# Refining a nanobody against a Mesomycoplasma Smr/MutS family protein

The target is an Smr/MutS family protein from Mesomycoplasma, possibly a single domain of it.

Target sequence: MNNNWDRKYTIDLHGQNSDDAIIKLSNALFSFSNNENLDELEIIVGKGTGVLKIFIRDFLEKEGHFFIETEERDSFIVLKNNLKW

The binder is a 121-residue nanobody, numbered sequentially rather than by an antibody scheme.

Starting sequence: QVQLQESGGGVVGPGGSLRLACAFSGRTSSINIYAWFRQTPGEERDFVAAIGSGNGDTSYGDFVEGRFTITRDNAKNTVNLQMNFLKPEDTADYYCAARRYYTYDDYTEYWGQGTQVTVSS

The site spans target strands bearing Glu40, Phe66, Ile68 and Ile77, together with neighboring loops and the tail that ends in Trp85. The nanobody meets it with its three binding loops (CDR1, CDR2 and CDR3) and part of its framework.

All structures and binding changes here are computed, and none is measured experimentally. Each trial makes one or two substitutions in the incumbent, the best nanobody so far, and is compared with it.

## 1. Tyr101Ile

Tyr101Ile, in CDR3, is strongly disfavored by the calculation. The tyrosine hydrogen-bonds to target Glu40, lies against Ile68, Thr70 and Ile77, and pairs backbones with Glu71. The variant has no reliable placement on the target. Isoleucine is hydrophobic but shorter and lacks a hydrogen-bonding group, so it probably cannot serve this mixed surface.

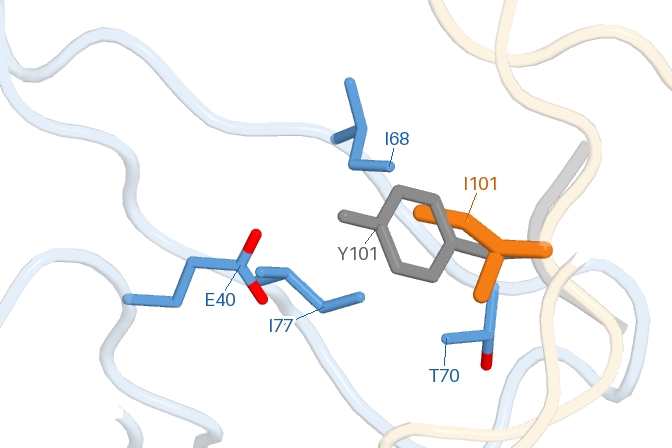
Tyr101Ile overlaid on the earlier pose near target Glu40, Ile68, Thr70 and Ile77, with the old side chain gray, the new one orange and target residues blue. Throughout, dashed lines are the polar contacts of just the one model drawn; some don't hold up in repeat predictions, and the text doesn't count them.

## 2. Ser59Gln

Ser59Gln, in CDR2, is predicted to destabilize the complex greatly. The serine rests against target Phe66, whereas the glutamine variant finds no convincing pose. A longer polar side chain may be hard to fit beside that ring.

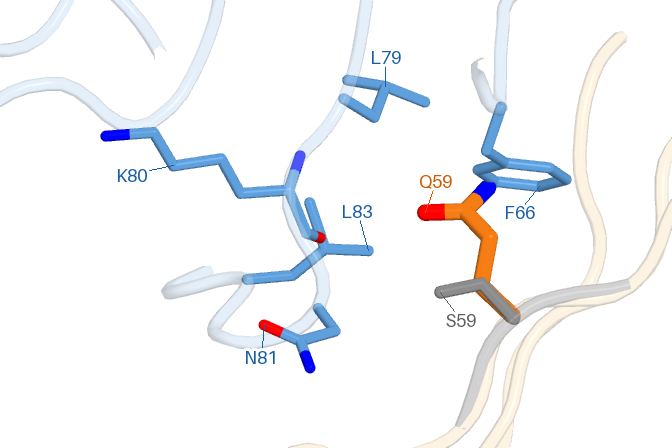
Ser59Gln overlaid on the earlier pose near target Phe66, Asn81 and Leu83.

## 3. Tyr107Pro

The calculation favors Tyr107Pro, in CDR3, and it becomes the incumbent. Neither residue touches the target consistently, but the pose shifts. Binder Asn55 and Ser59 gain hydrogen bonds to the backbones of target Phe67 and Asn81, and Tyr101 now packs against target Glu40.

Binder Asn32 and Asp62 lose hydrogen bonds to target Glu69 and Asn81, and Arg100 loses its salt bridge to target Glu71. Proline restricts the backbone, so it may act indirectly by shaping CDR3.

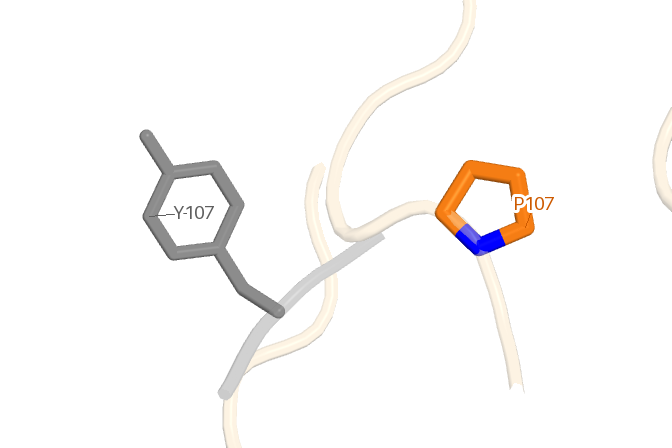
Tyr107Pro with the old binder overlaid on the new pose and no target residue near enough to draw.

## 4. Arg99Val

Arg99Val, in CDR3, is heavily disfavored by the calculation. In the incumbent, the arginine lies against target Trp85; with valine, the binding arrangement becomes uncertain. Arginine's long chain and flat, charged tip suit an aromatic ring, which a short, branched residue may fail to reach.

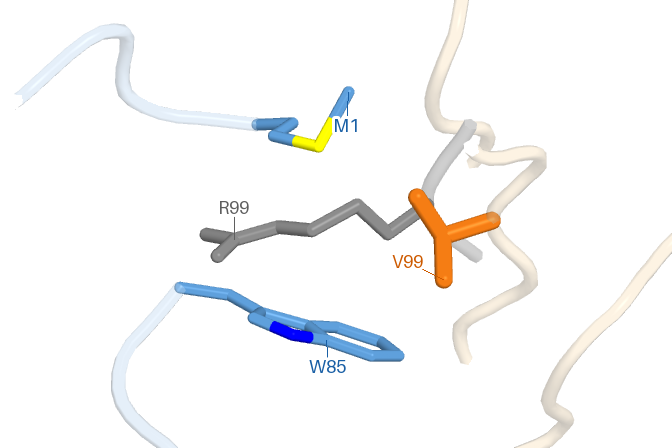
Arg99Val with target Met1 and Trp85.

## 5. Ser59Pro and Tyr101Trp

Together, Ser59Pro and Tyr101Trp are predicted to destabilize the complex. Pro59 touches target Phe66 and Asn81 but lacks serine's hydrogen bond to the Asn81 backbone. Trp101 keeps the packing on target Glu40, Ile68 and Ile77, adds Thr70 and Arg73, and hydrogen-bonds to Glu40.

Elsewhere, binder Ser53 gains contacts with target Phe67 and Ile68, while framework Phe37 and Phe47 lose theirs with target Leu83 and Asn82. Losses along the tail may outweigh the gains, though neither substitution can be blamed individually.

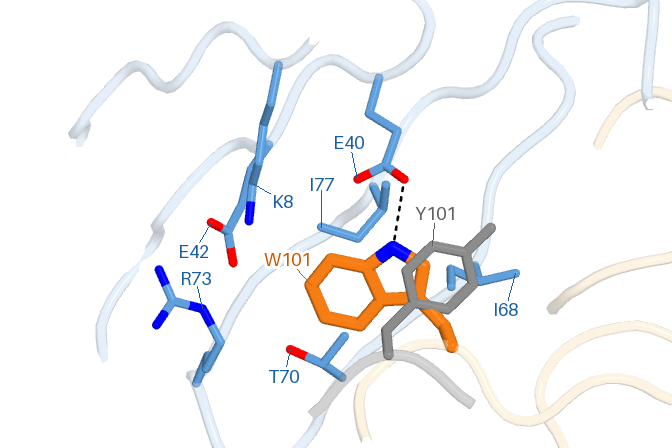
Tyr101Trp with target Glu40, Ile68, Thr70, Arg73 and Ile77.

## 6. Ala50Phe and Tyr101Phe

The calculation strongly disfavors Ala50Phe, in CDR2, combined with Tyr101Phe. Ala50 sits against target Phe66 and Tyr101 against target Glu40, Ile68 and Ile77, but the variant cannot be placed dependably. Crowding at position 50 or removal of the hydroxyl near Glu40 could be responsible.

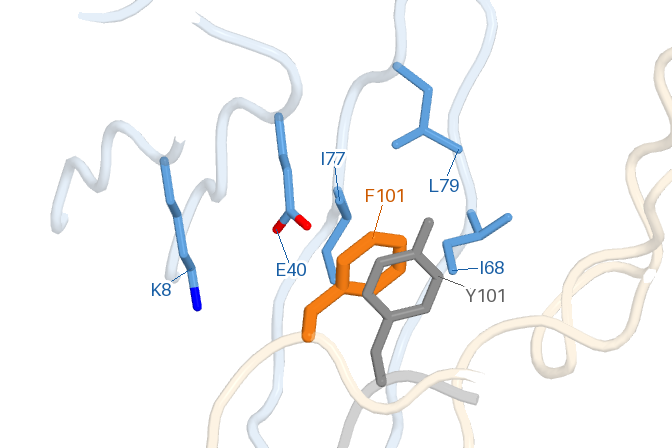
Tyr101Phe with target Lys8, Glu40, Ile68 and Ile77.

## 7. Ala98Arg and Tyr102Trp

A large destabilization is predicted for Ala98Arg with Tyr102Trp, both in CDR3. Position 98 only grazes target Trp85 with either residue. Tyr102 hydrogen-bonds to target Glu42 and packs against it, Thr70, Arg73 and Ile77, whereas tryptophan merely brushes Glu72. That loss is the visible change, but Arg98 could also disturb the loop.

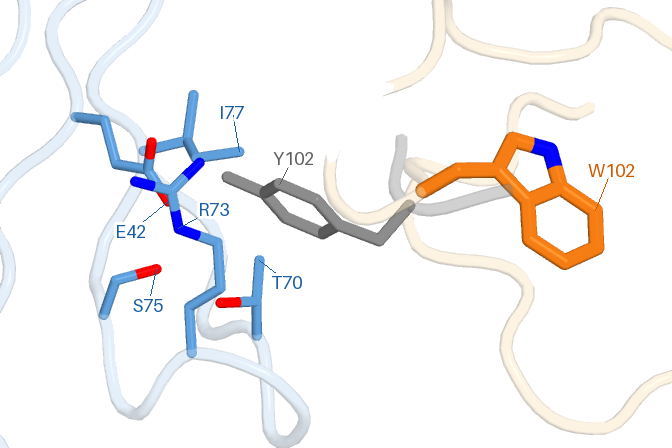
Tyr102Trp with target Glu42, Thr70, Arg73 and Ile77.

## 8. Tyr102Arg and Asp105Asn

Tyr102Arg and Asp105Asn, both in CDR3, are predicted to stabilize the complex, and both are carried forward. Arg102 gives up the tyrosine's contacts but hydrogen-bonds through its backbone to target Arg73. Asn105 does likewise, where aspartate had no lasting contact. Binder Arg100 gains a salt bridge to target Glu72, while Ile33 loses touch with target Ile68.

The pair makes CDR3 more positive, which may suit the nearby target glutamates. It also shows that Tyr102's packing can be spared, at least in this combination.

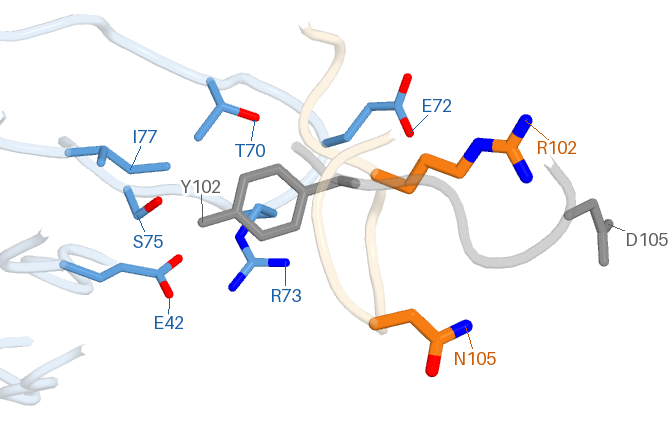
Tyr102Arg and Asp105Asn with target Glu42, Glu72 and Arg73.

## 9. Gly52Leu and Tyr101Phe

Gly52Leu, in CDR2, paired with Tyr101Phe is sharply disfavored by the calculation. Gly52 hardly reaches target Ile68, while Tyr101 hydrogen-bonds to target Glu40 and packs against it, Ile68 and Ile77. No trustworthy pose emerges for the variant. Phenylalanine cannot make that hydrogen bond, which could explain the result whatever leucine does.

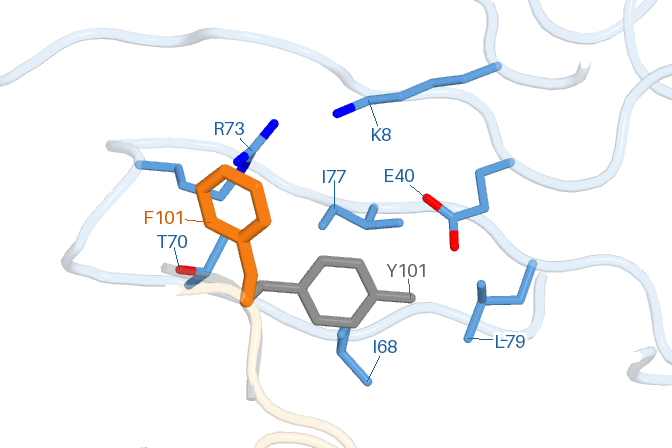
Tyr101Phe overlaid on the earlier pose near target Glu40, Ile68 and Ile77.

## 10. Ile33Tyr

Ile33Tyr, in CDR1, is predicted to be highly destabilizing. The isoleucine contacts two target aromatics, Phe66 and Trp85, and the tyrosine variant has no well-defined pose. A compact aliphatic side chain probably fits between these rings better than a third ring does.

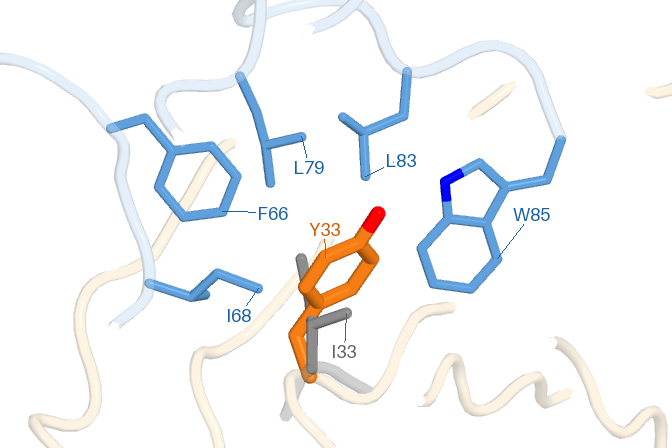
Ile33Tyr overlaid on the earlier pose near target Phe66, Ile68 and Trp85.

## 11. Ala97Phe

The calculation weighs heavily against Ala97Phe, at the base of CDR3. Alanine's methyl group touches target Trp85, and phenylalanine leaves the docking unresolved. The added ring likely takes up space that the tryptophan needs.

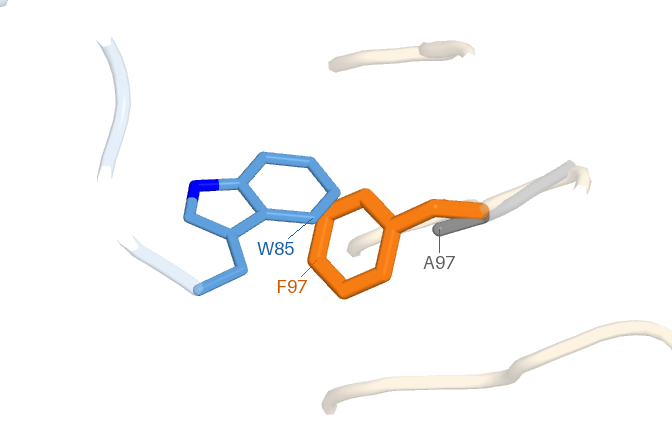
Ala97Phe overlaid on the earlier pose near target Trp85.

## 12. Ala98Val and Arg99Ser

Ala98Val with Arg99Ser is predicted to destabilize the complex severely. Ala98 is only marginally in contact with target Trp85, but Arg99 packs on it and, in this incumbent, forms a salt bridge with target Glu40. The variant lacks a credible pose. Serine has neither arginine's reach nor its charge, echoing trial 4, although Val98 may contribute.

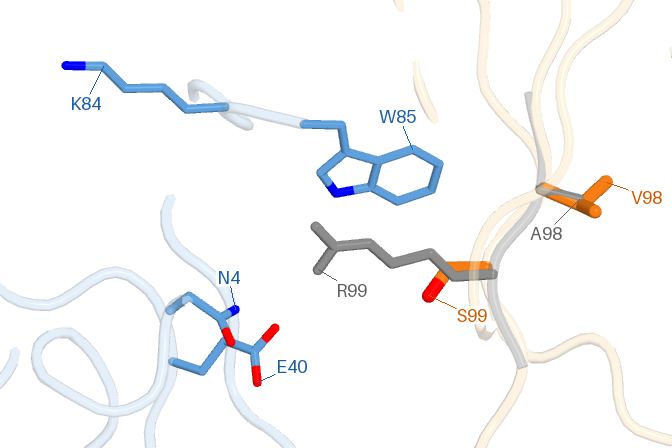
Ala98Val and Arg99Ser overlaid on the earlier pose near target Glu40 and Trp85.

## 13. Gly52Val and Asp106Ser

Gly52Val, in CDR2, and Asp106Ser, in CDR3, are favored by the calculation, and both join the incumbent. Where glycine scarcely touched target Ile68, valine packs against both Ile68 and Phe66. Asp106 skimmed target Asn4 and Trp5, and serine makes no persistent contact.

Binder Phe47, Asn55 and Arg100 lose their respective contacts with target Asn81, Phe67 and Glu72. Filling a hydrophobic gap plausibly compensates, but removing a negative charge could also help.

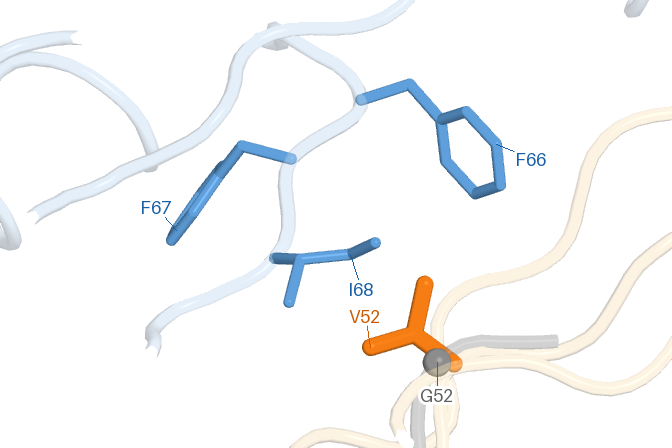
Gly52Val with target Phe66, Phe67 and Ile68.

## 14. Ala35Phe and Tyr104Gln

The calculation strongly disfavors Ala35Phe, in CDR1, with Tyr104Gln, in CDR3. Position 35 still touches target Trp85, and the backbone at 104 still hydrogen-bonds to target Arg73.

Binder Ile33, Phe47 and Ser59, however, lose their respective contacts with target Trp85, Asn82 and Asn81. New framework contacts form with target Asn81 and Lys84, including a salt bridge from binder Asp46. This rearrangement suggests that Phe35 displaces the tail, though Gln104's role is not isolated.

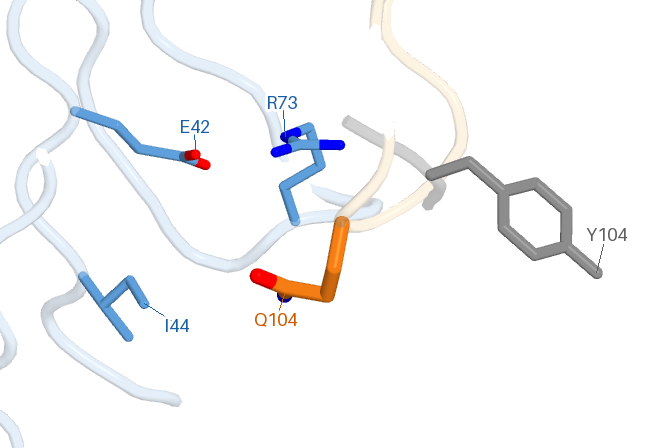
Tyr104Gln with target Glu42, Ile44 and Arg73.

## 15. Asp57Tyr and Tyr101Phe

A steep loss of stability is predicted for Asp57Tyr, in CDR2, with Tyr101Phe. Asp57 leans on target Phe66 and Tyr101 hydrogen-bonds to target Glu40, while the variant settles into no clear pose. Phe101 has now fared badly with three different partners, which casts suspicion on the missing hydroxyl without testing it alone.

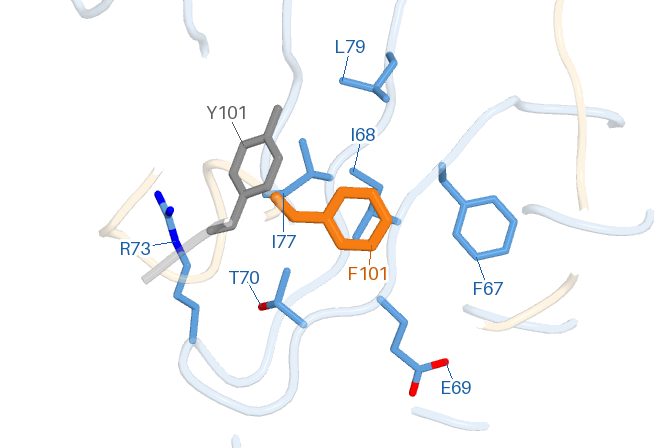
Tyr101Phe overlaid on the earlier pose near target Ile68, Thr70 and Ile77.

## 16. Asn32Asp

Asn32Asp, in CDR1, leaves predicted stability essentially unchanged, so the incumbent keeps asparagine. Both residues pack against target Ile68. They are nearly identical in shape, and this contact appears indifferent to the added charge.

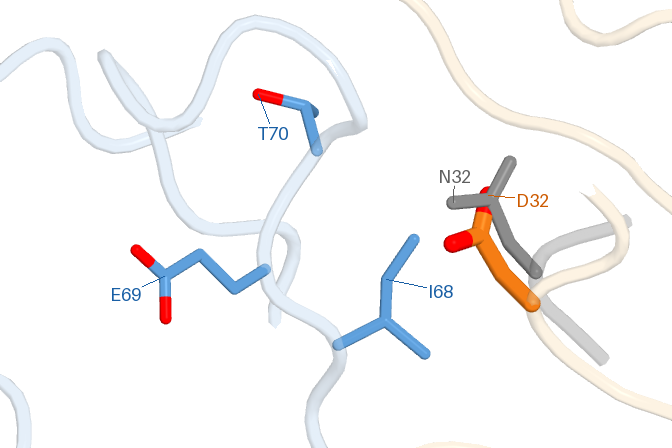
Asn32Asp with target Ile68, Glu69 and Thr70.

## 17. Glu109Ile

Glu109Ile, in CDR3, is strongly disfavored by the calculation. The glutamate makes only glancing contact with target Trp85, yet the isoleucine variant cannot be positioned reliably. The contacts do not explain so large an effect.

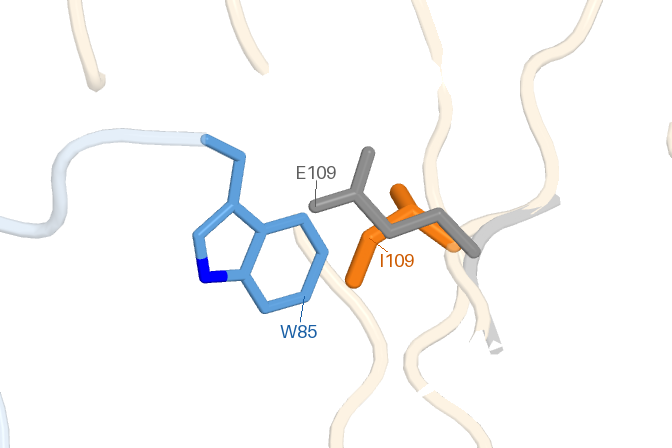
Glu109Ile overlaid on the earlier pose near target Trp85.

## 18. Ala35Leu

Ala35Leu, in CDR1, is predicted to destabilize the complex greatly. Alanine lies against target Trp85, and leucine yields no dependable pose. This single substitution supports the suspicion from trial 14 that position 35 has little room for a larger side chain.

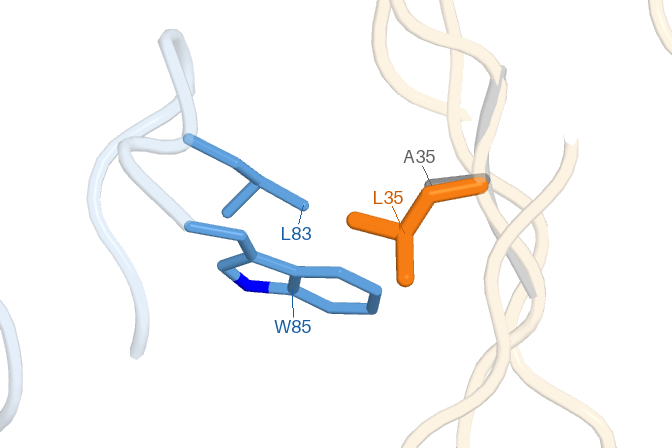
Ala35Leu overlaid on the earlier pose near target Leu83 and Trp85.

## 19. Tyr101Gln and Pro107Asn

Tyr101Gln with Pro107Asn is heavily disfavored by the calculation. Tyr101 bonds to target Glu40 and covers Ile68 and Ile77, while Pro107 has no regular target contact. The variant's placement is uncertain. Glutamine can hydrogen-bond but lacks the ring's packing surface, and removing proline may also undo the benefit from trial 3.

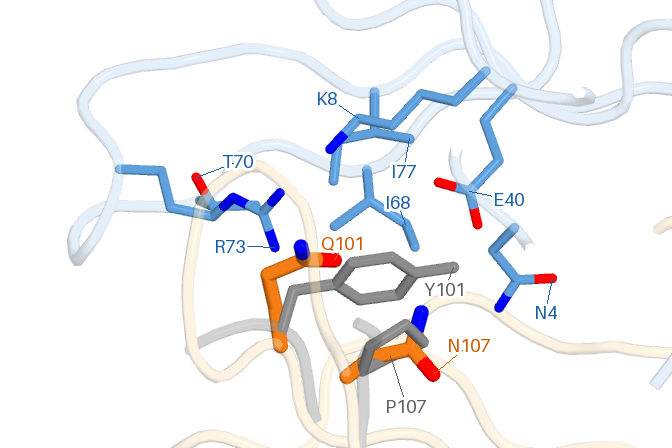
Tyr101Gln and Pro107Asn overlaid on the earlier pose near target Glu40, Ile68 and Ile77.

## The best design

The incumbent from trial 13 is the best overall, carrying Gly52Val, Tyr102Arg, Asp105Asn, Asp106Ser and Tyr107Pro. The calculation favors it over the start by a wide margin and places its interface with confidence.

Final sequence: QVQLQESGGGVVGPGGSLRLACAFSGRTSSINIYAWFRQTPGEERDFVAAIVSGNGDTSYGDFVEGRFTITRDNAKNTVNLQMNFLKPEDTADYYCAARRYRTYNSPTEYWGQGTQVTVSS

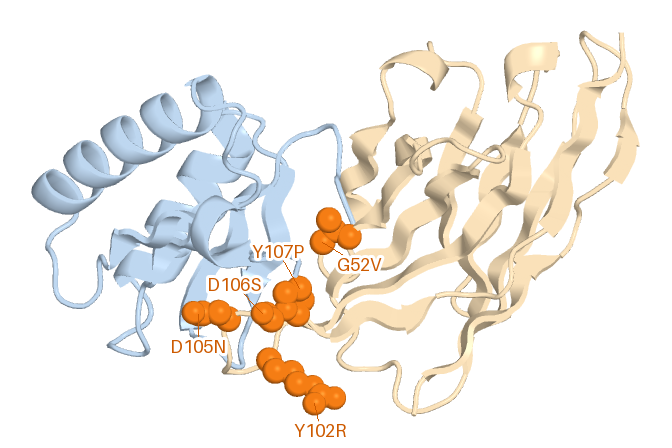
The whole final complex, with the target pale blue, the binder pale orange and side chains that differ from the start as orange spheres.

## What this target wants from a binder

The predictions favor a close-fitting pocket for target Trp85, lined by binder Ile33, Ala35, Phe37, Ala97, Arg99 and Trp111. Keep 35 and 97 small and 33 aliphatic, since greater bulk at each is disfavored. Keep arginine at 99, where it reaches both Trp85 and target Glu40.

At binder position 101, the predictions prefer tyrosine, whose ring covers target Ile68 and Ile77 while its hydroxyl bonds to Glu40. Every variant replacing it fares worse, although only isoleucine is tried alone.

Around target Phe66 and Ile68, compact residues are favored. These are valine at 52, introduced alongside Ser106, and serine at 59, which also bonds to the target's Asn81 backbone.

In CDR3, the predictions favor proline at 107 and the less acidic loop given by Arg102, Asn105 and Ser106, with backbone hydrogen bonds to target Arg73. Avoid choosing substitutions merely because they add contacts, or assuming that a residue with little target contact, such as binder Glu109, is free to change.